A nanobody against a cupin domain-containing protein

The starting design is a 122-residue nanobody (VHH) modelled against a cupin domain-containing protein from Alphaproteobacteria.

Target: MTMADEGGGSSTTVLLKATSSWNDLKYTSYPAGQPELTTVRMTIPANSKLNWHKHLMPNTAYIVSGELTIEERDTGRKATYHAGQSLAESVDNVHRGATGKEPVVVIVTYAGVQGQPLSVPVHD

Starting design: EVQLVESGGRLVRTGGSLRLSCAASGFGISKAQMGWFRQAPGKEREVVAAIRPSGGYTWHADSVKGRFTISRDNAKNTVYLQMNSLKPEDTAVYYCAAVLGDNIYEGSKFYWGQGTQVTVSS

The predicted pose of the binder on its target:
């Protein structure tokens, strides 16, 4: 098949298709209520660790630039993502992101409910 | 500068009612996302209810939906939590919280009150 290789038209590459988070916690359902999608562009400085937090809804992240490491608090599990990669974040599970020598730009989309907090801090 | 002061926590019997208040100073609550959190002994702090700065949209955790109601009075710069049909598992320190920035995201700065104790007896 050579038609698609000739460079015409649009193309599609799947970056993420998941029924479980990066740390193998299965998604159960989207939250009940009036759906409200929120997409943000987040810039995280180099040599940073964000505070421990959790989300109450499914959310995905796409790394625009830099290298982001996600850590699960209770297990110490980590996964590292580079520019061009997407990840599925856990629901109701304490985690944080961290950066190395370079800042990170990430696009996060939350599949939430109108009025619902998008992030819940833990241990202040 | 920014301050949140909770009041109204006390001992009540199962089935009772209680209203918590959170007086804010140093900012207008009409410009902030406000919330109530609670922390029971040995448990993580959890969000109970939230109210948006515009539109007045409210959200309540499933564990309290139908029993608790968050509201606000912008003229008094005060947020409330009306708590009805109280259960022993509602026993906790209740905290008022505010986010002044863009929204409640991983990097958002939270301002917290010192908390008010609610104890629900059997």
């Amino acid at each position: 098949m050579t038609m698609a290789d000739e460079g015409g038209g649009s193309s599609t590459t799947v970056l993420l298709k998941a029924t479980s988070s990066w740390n193998d916690l299965k998604y159960t359902s989207y939250p009940a209520g009036q759906p409200e999608l929120t997409t943000v562009r987040m810039t995280i400085p180099a040599n940073s660790k964000l505070n421990w937090h959790k989300h109450l809804m499914p959310n995905t992240a796409y790394i625009v630039s830099g290298e982001l490491t996600i850590e699960e608090r209770d297990t110490g599990r980590k996964a590292t993502y580079h520019a061009g990669q997407s990840l599925a974040e856990s629901v109701d599970n304490v985690h944080r992101g961290a950066t190395g020598k370079e800042p990170v730009v990430v696009i996060v989309t939350y599949a939430g409910v109108q009025g619902q907090p998008l992030s819940v801090p833990v241990h202040d | 500068e920014v301050q949140l002061v909770e009041s109204g926590g006390r001992l009540v019997r199962t089935g009772g009612s209680l209203r918590l208040s959170c007086a804010a100073s140093g900012f207008g609550i009409s410009k902030a996302q406000m919330g109530w959190f609670r922390q029971a002994p040995g448990k993580e702090r959890e969000v109970v209810a939230a109210i948006r700065p515009s539109g007045g949209y409210t959200w309540h955790a499933d564990s309290v939906k139908g029993r608790f109601t968050i509201s606000r009075d912008n003229a008094k710069n005060t947020v409330y939590l009306q708590m009805n049909s109280l259960k022993p598992e509602d026993t906790a320190v209740y905290y008022c919280a505010a986010v002044l920035g863009d929204n409640i995201y991983e990097g958002s700065k939270f301002y917290w009150g010192q908390g008010t104790q609610v104890t629900v007896s059997s």

Numbering is sequential along each chain and follows no antibody scheme. The nanobody sits along the target loop from Q114 to P121, with CDR2 at its beginning, CDR3 along the middle and framework residues at its end. CDR3 also reaches target strand residues V40, M42 and Y110, while binder R52 and E44 form salt bridges with target E36 and R73, respectively. All structures and binding outcomes here are computed, with no experiment behind them.

Each candidate makes substitutions in the working design, the best nanobody up to that point.

1. E106→H replaces a CDR3 glutamate that lies against target M42, H53 and H55 and hydrogen-bonds to H55 and Y110. Predicted binding is essentially unaffected, and the working design stands. Histidine touches target M42, L50 and H53 and bonds to H53 instead, plausibly an even trade.

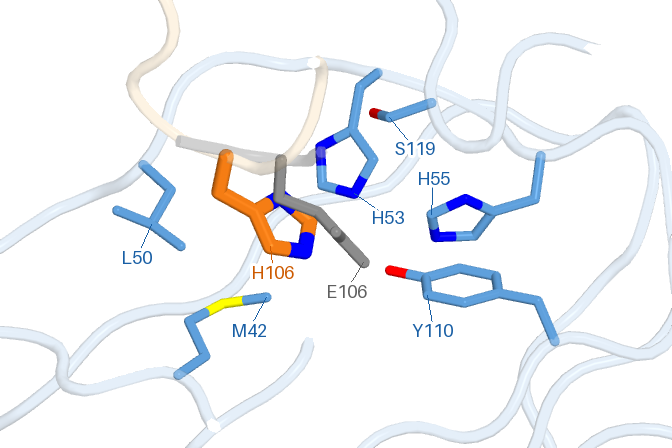
E106→H, with the old side chain gray, the new one orange, and target residues including M42, H53 and H55 blue. Here and below, any dashes link polar atoms that lie close in one sampled model; the description keeps to bonds found in a majority of the models.

2. W59→L replaces the CDR2 tryptophan that spans target L56, G115, Q116 and P117. Put simply, the nanobody is predicted to stick far less tightly, so tryptophan stays. The candidate cannot be placed reliably on the target; leucine may be too small to cover this stretch.

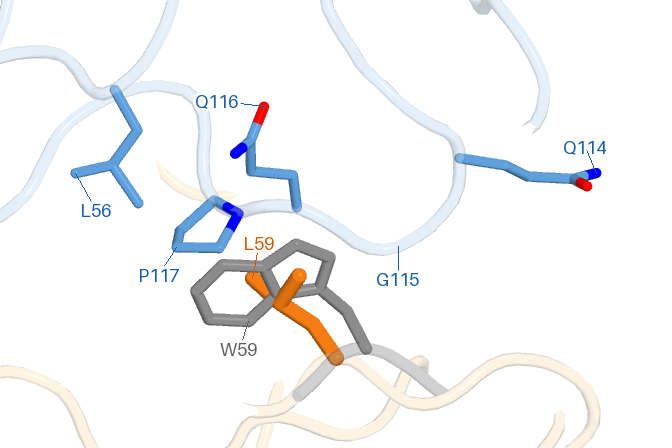
W59→L with target L56 and Q114 through P117.

3. Y57→F and Y105→R change a CDR2 tyrosine resting on target Q114 and a CDR3 tyrosine against target V40, Y110 and L118. Think of the pair as neutral for modelled binding; neither is kept. Phenylalanine still meets Q114, while arginine retains only L118. Binder E106 loses target H55 but gains a backbone hydrogen bond with S119, so losses and gains may cancel.

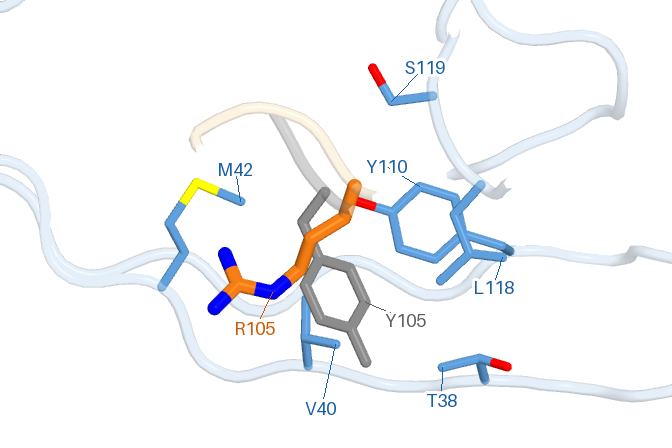
Y105→R with target V40, Y110 and L118.

4. E106→P removes the glutamate that hydrogen-bonds to target H55 and Y110. The candidate is predicted to outperform the working design and takes its place. Proline keeps the contacts with target M42, H53 and H55 and adds S119, while binder W112 reaches target H123. Its compact ring may fit the site and stiffen CDR3 enough to outweigh the lost bonds.

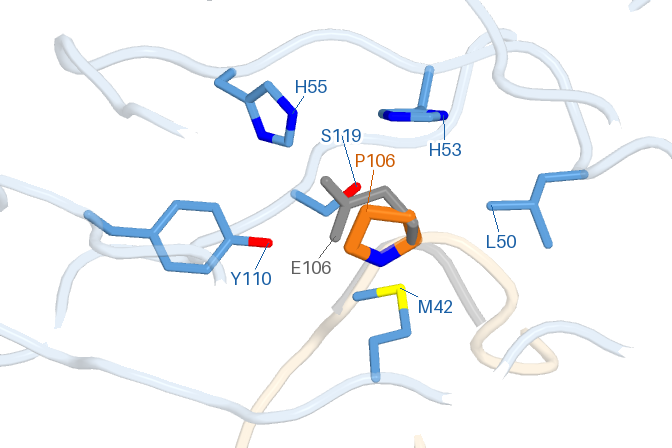
E106→P with target M42, H53, H55 and S119.

5. A50→T alters a CDR2 alanine lying against target P117. Judged against the working design, the computed hold is neither firmer nor looser, and alanine stays. Threonine keeps P117 and hydrogen-bonds to the backbone of target G115, perhaps only repaying the cost of taking its hydroxyl out of water.

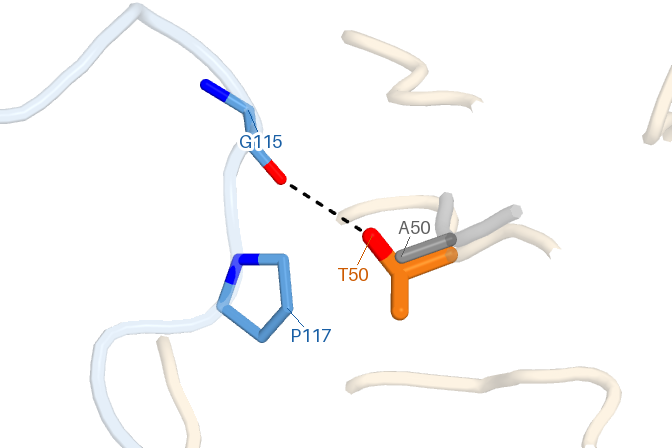
A50→T with target G115 and P117.

6. Q33→F replaces a CDR1 glutamine that only grazes target G115 and P117. Predicted affinity is greatly improved, and F33 joins P106 in the working design. The ring settles on target P117, where binder V47 gains contact as A50 recedes, and binder Y105 meets target Y110. Aromatic faces pair well with proline rings, which likely explains the gain.

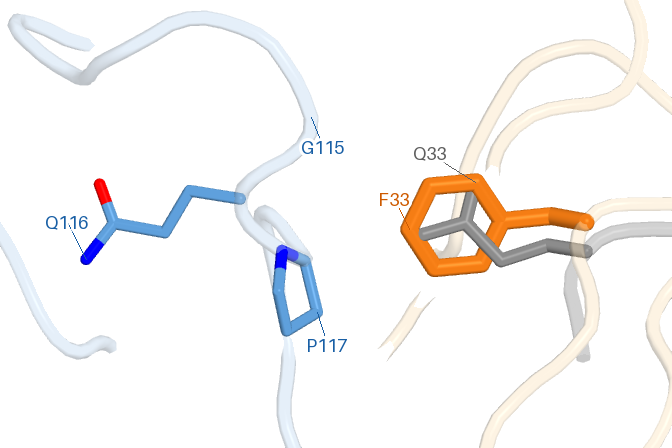
Q33→F with target G115, Q116 and P117.

7. Y57→T and N103→I change the tyrosine on target Q114 and a CDR3 asparagine that touches target P117 and L118 and hydrogen-bonds to the backbone of Q116 and L118. With this pair, predicted binding suffers, and both are dropped. Threonine keeps Q114, but isoleucine merely brushes L118, and binder I104 loses its backbone bond with target S119. The missing hydrogen bonds are the likelier cause, though this candidate cannot separate the substitutions.

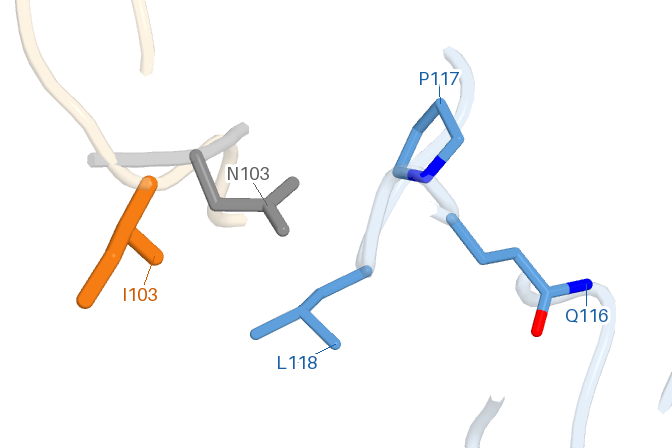
N103→I with target Q116, P117 and L118.

8. Y105→F takes the hydroxyl off the ring that meets target V40, Y110 and L118. The nanobody is expected to stick less tightly, so tyrosine stays. Phenylalanine touches the same residues, and the contacts do not explain the loss.

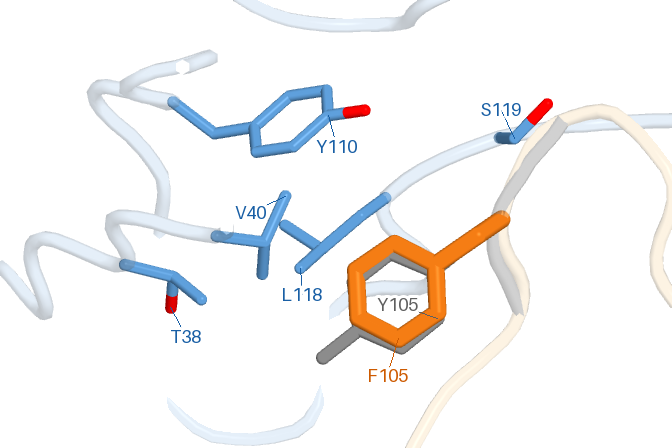
Y105→F with target T38, V40, Y110 and L118.

9. N103→Y puts an aromatic ring in place of the asparagine bonded to the target backbone at Q116 and L118. Think of it as a large downgrade to predicted binding; it is set aside. Tyrosine only skims target T38 and L118, and binder Y105 loses target Y110. The ring probably cannot occupy the spot from which the small amide makes its bonds.

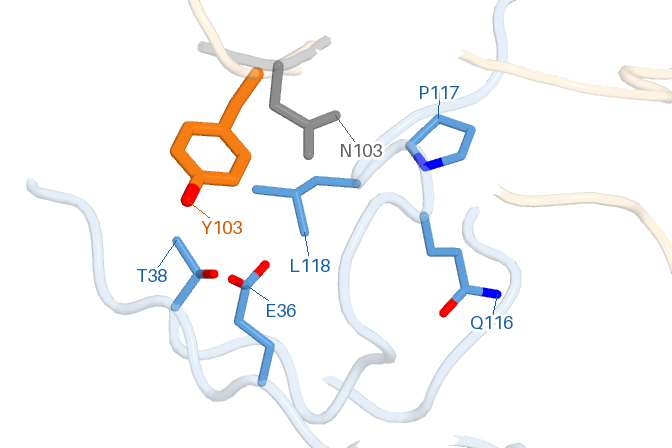
N103→Y with target T38, Q116, P117 and L118.

10. A50→L and N103→Q enlarge the alanine now just short of target G115 and P117 and lengthen the asparagine bonded to target Q116 and L118. The candidate underperforms the working design by a wide computed margin and is dropped. Glutamine preserves the bonds and leucine reaches P117, but binder W59 loses target G115 and Q116, and binder V47 loses P117. Extra bulk at either position may displace these neighbours.

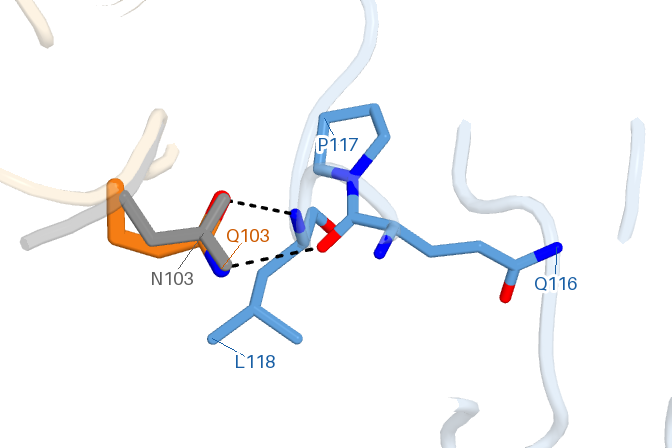
N103→Q with target Q116, P117 and L118.

11. N103→I, now alone, removes the amide bonded to target Q116 and L118. Against the working design, the predicted hold is far looser, and asparagine stays. Isoleucine touches L118 without hydrogen bonding, and the backbone bond from binder I104 to target S119 again disappears, suggesting that asparagine aligns CDR3 with the loop. The milder loss in candidate 7 hints that Y57→T compensates there.

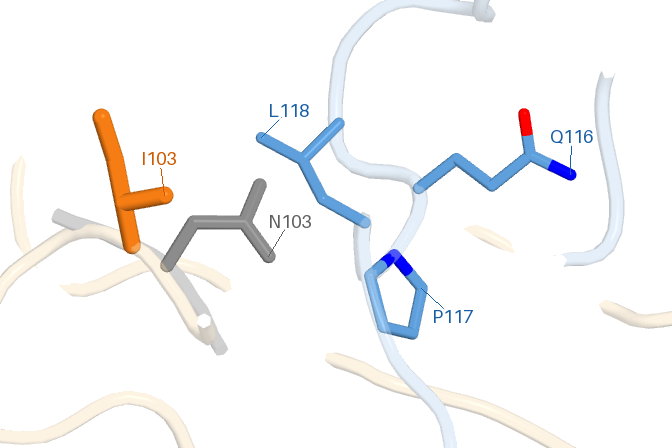
N103→I with target Q116, P117 and L118.

12. R52→Y and P106→L replace the CDR2 arginine paired with target E36 and the proline against target M42, H53, H55 and S119. Predicted affinity is severely compromised, and neither is kept. Tyrosine trades the salt bridge for hydrogen bonds to E36 and the target G115 backbone, while leucine trades H55 and S119 for target L50. Binder F37 and W112 also leave target P121. Lost charge, lost rigidity or both could be responsible.

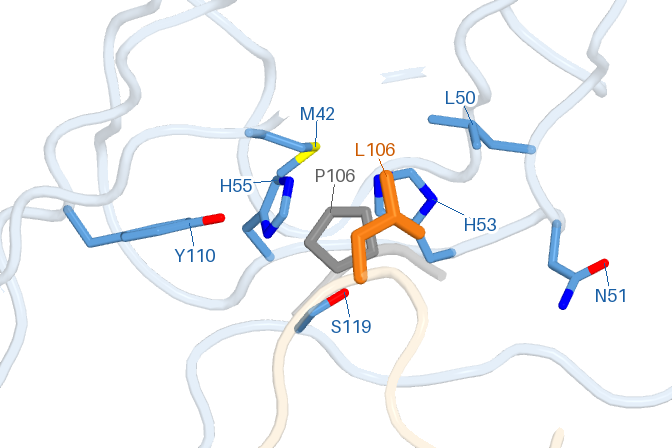
P106→L with target M42, L50, H53, H55 and S119.

13. W59→H puts a smaller ring where tryptophan covers target L56 and G115 through P117. Modelled binding suffers, and the working design stands. Histidine keeps only Q116 and P117, and binder V47 slips off P117. Together with the larger loss for leucine, this suggests a need for a broad aromatic surface.

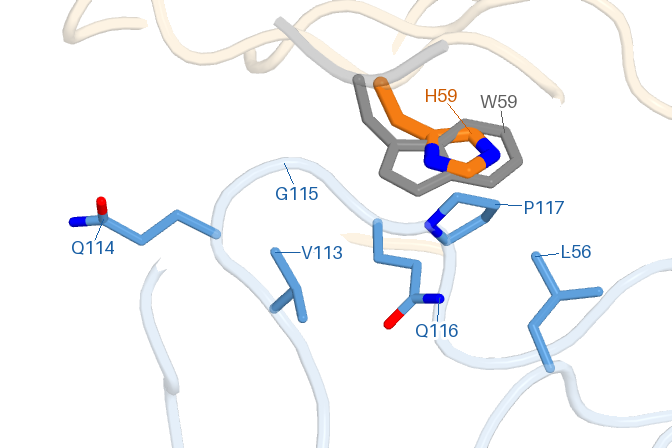
W59→H with target L56, G115, Q116 and P117.

14. F33→Y adds a hydroxyl to the ring on target P117. Put simply, the nanobody is predicted to stick much as before, so phenylalanine stays. Tyrosine keeps P117 and hydrogen-bonds to the target G115 backbone, but the ring seems to supply the benefit.

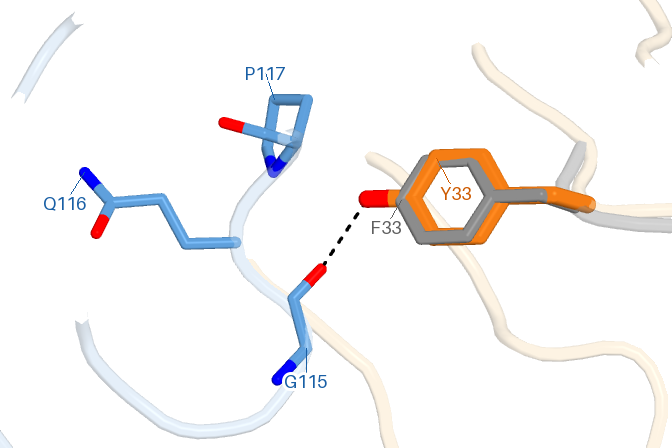
F33→Y with target G115, Q116 and P117.

15. Y57→A and I104→F replace the tyrosine on target Q114 and a CDR3 isoleucine that touches target S119 and bonds to it backbone to backbone. Think of the pair as an upgrade to predicted binding; both enter the working design. Alanine still meets Q114, while phenylalanine keeps the backbone bond and lies on target P117, which binder A50 also regains. Another ring on the proline may help, but so may a smaller residue at 57.

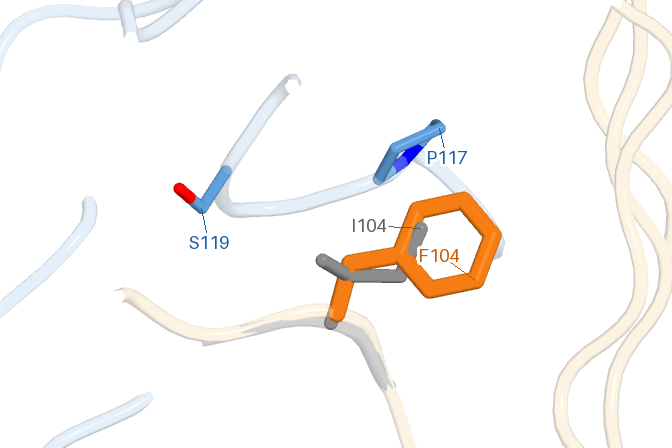
I104→F with target P117 and S119.

16. A50→H swaps the methyl group touching target P117 for an imidazole-bearing side chain. The candidate is predicted to fall far short of the working design and is dropped. Histidine touches P117 and bonds to the target G115 backbone, but binder V47 and N103 lose P117, and N103 loses its bond to target Q116. Since threonine is tolerated here, crowding is the likely cause.

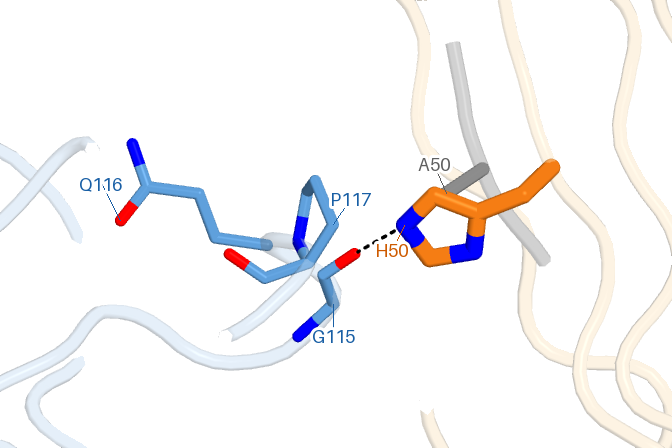
A50→H with target G115, Q116 and P117.

17. F104→V replaces the phenylalanine that lies on target P117 and bonds through its backbone to S119. Judged against the working design, the computed hold is far looser, and phenylalanine stays. Valine keeps the bond and touches S119 but misses P117, as binder A50 and N103 now do. The ring probably holds this cluster together.

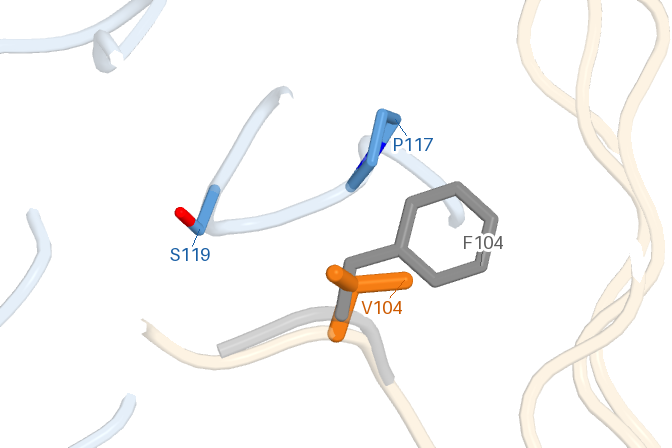
F104→V with target P117 and S119.

The best design overall is candidate 15, carrying Q33→F, Y57→A, I104→F and E106→P. It is predicted to bind far better than the starting design, and its interface is modelled with confidence.

Final design: EVQLVESGGRLVRTGGSLRLSCAASGFGISKAFMGWFRQAPGKEREVVAAIRPSGGATWHADSVKGRFTISRDNAKNTVYLQMNSLKPEDTAVYYCAAVLGDNFYPGSKFYWGQGTQVTVSS

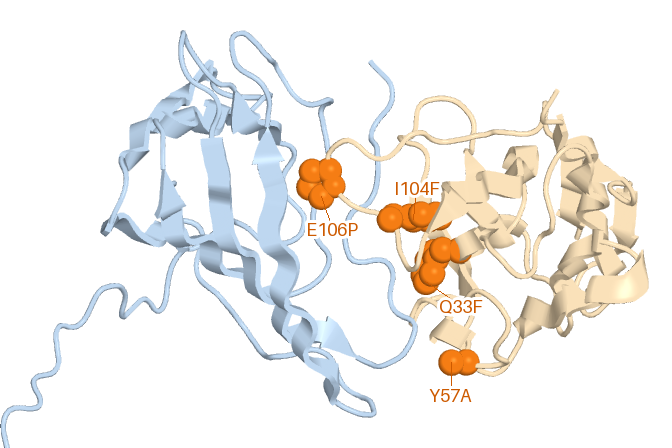
The final complex, with the target pale blue, the binder pale orange and side chains that differ from the start as orange spheres.

The predictions favor a binder that surrounds target P117 with aromatic rings: phenylalanine or tyrosine at 33, tryptophan at 59 and phenylalanine at 104. They also favor asparagine at 103 to bond to the loop's backbone, a small residue at 50, and proline at 106 against target M42, H53 and H55. Tyrosine is preferred to phenylalanine at 105, although arginine is tolerated alongside Y57→F, and alanine suffices at 57. The best model retains the salt bridges from binder E44 and R52, along with binder F37, F110 and W112 around target P121, though none of these is tested alone.

The predictions argue against bulk at 50, hydrophobic replacements at 103 and smaller side chains at 59 or 104. An added hydrogen bond to the target G115 backbone accompanies no predicted gain in any candidate, so close fit around P117 appears to be the better guide.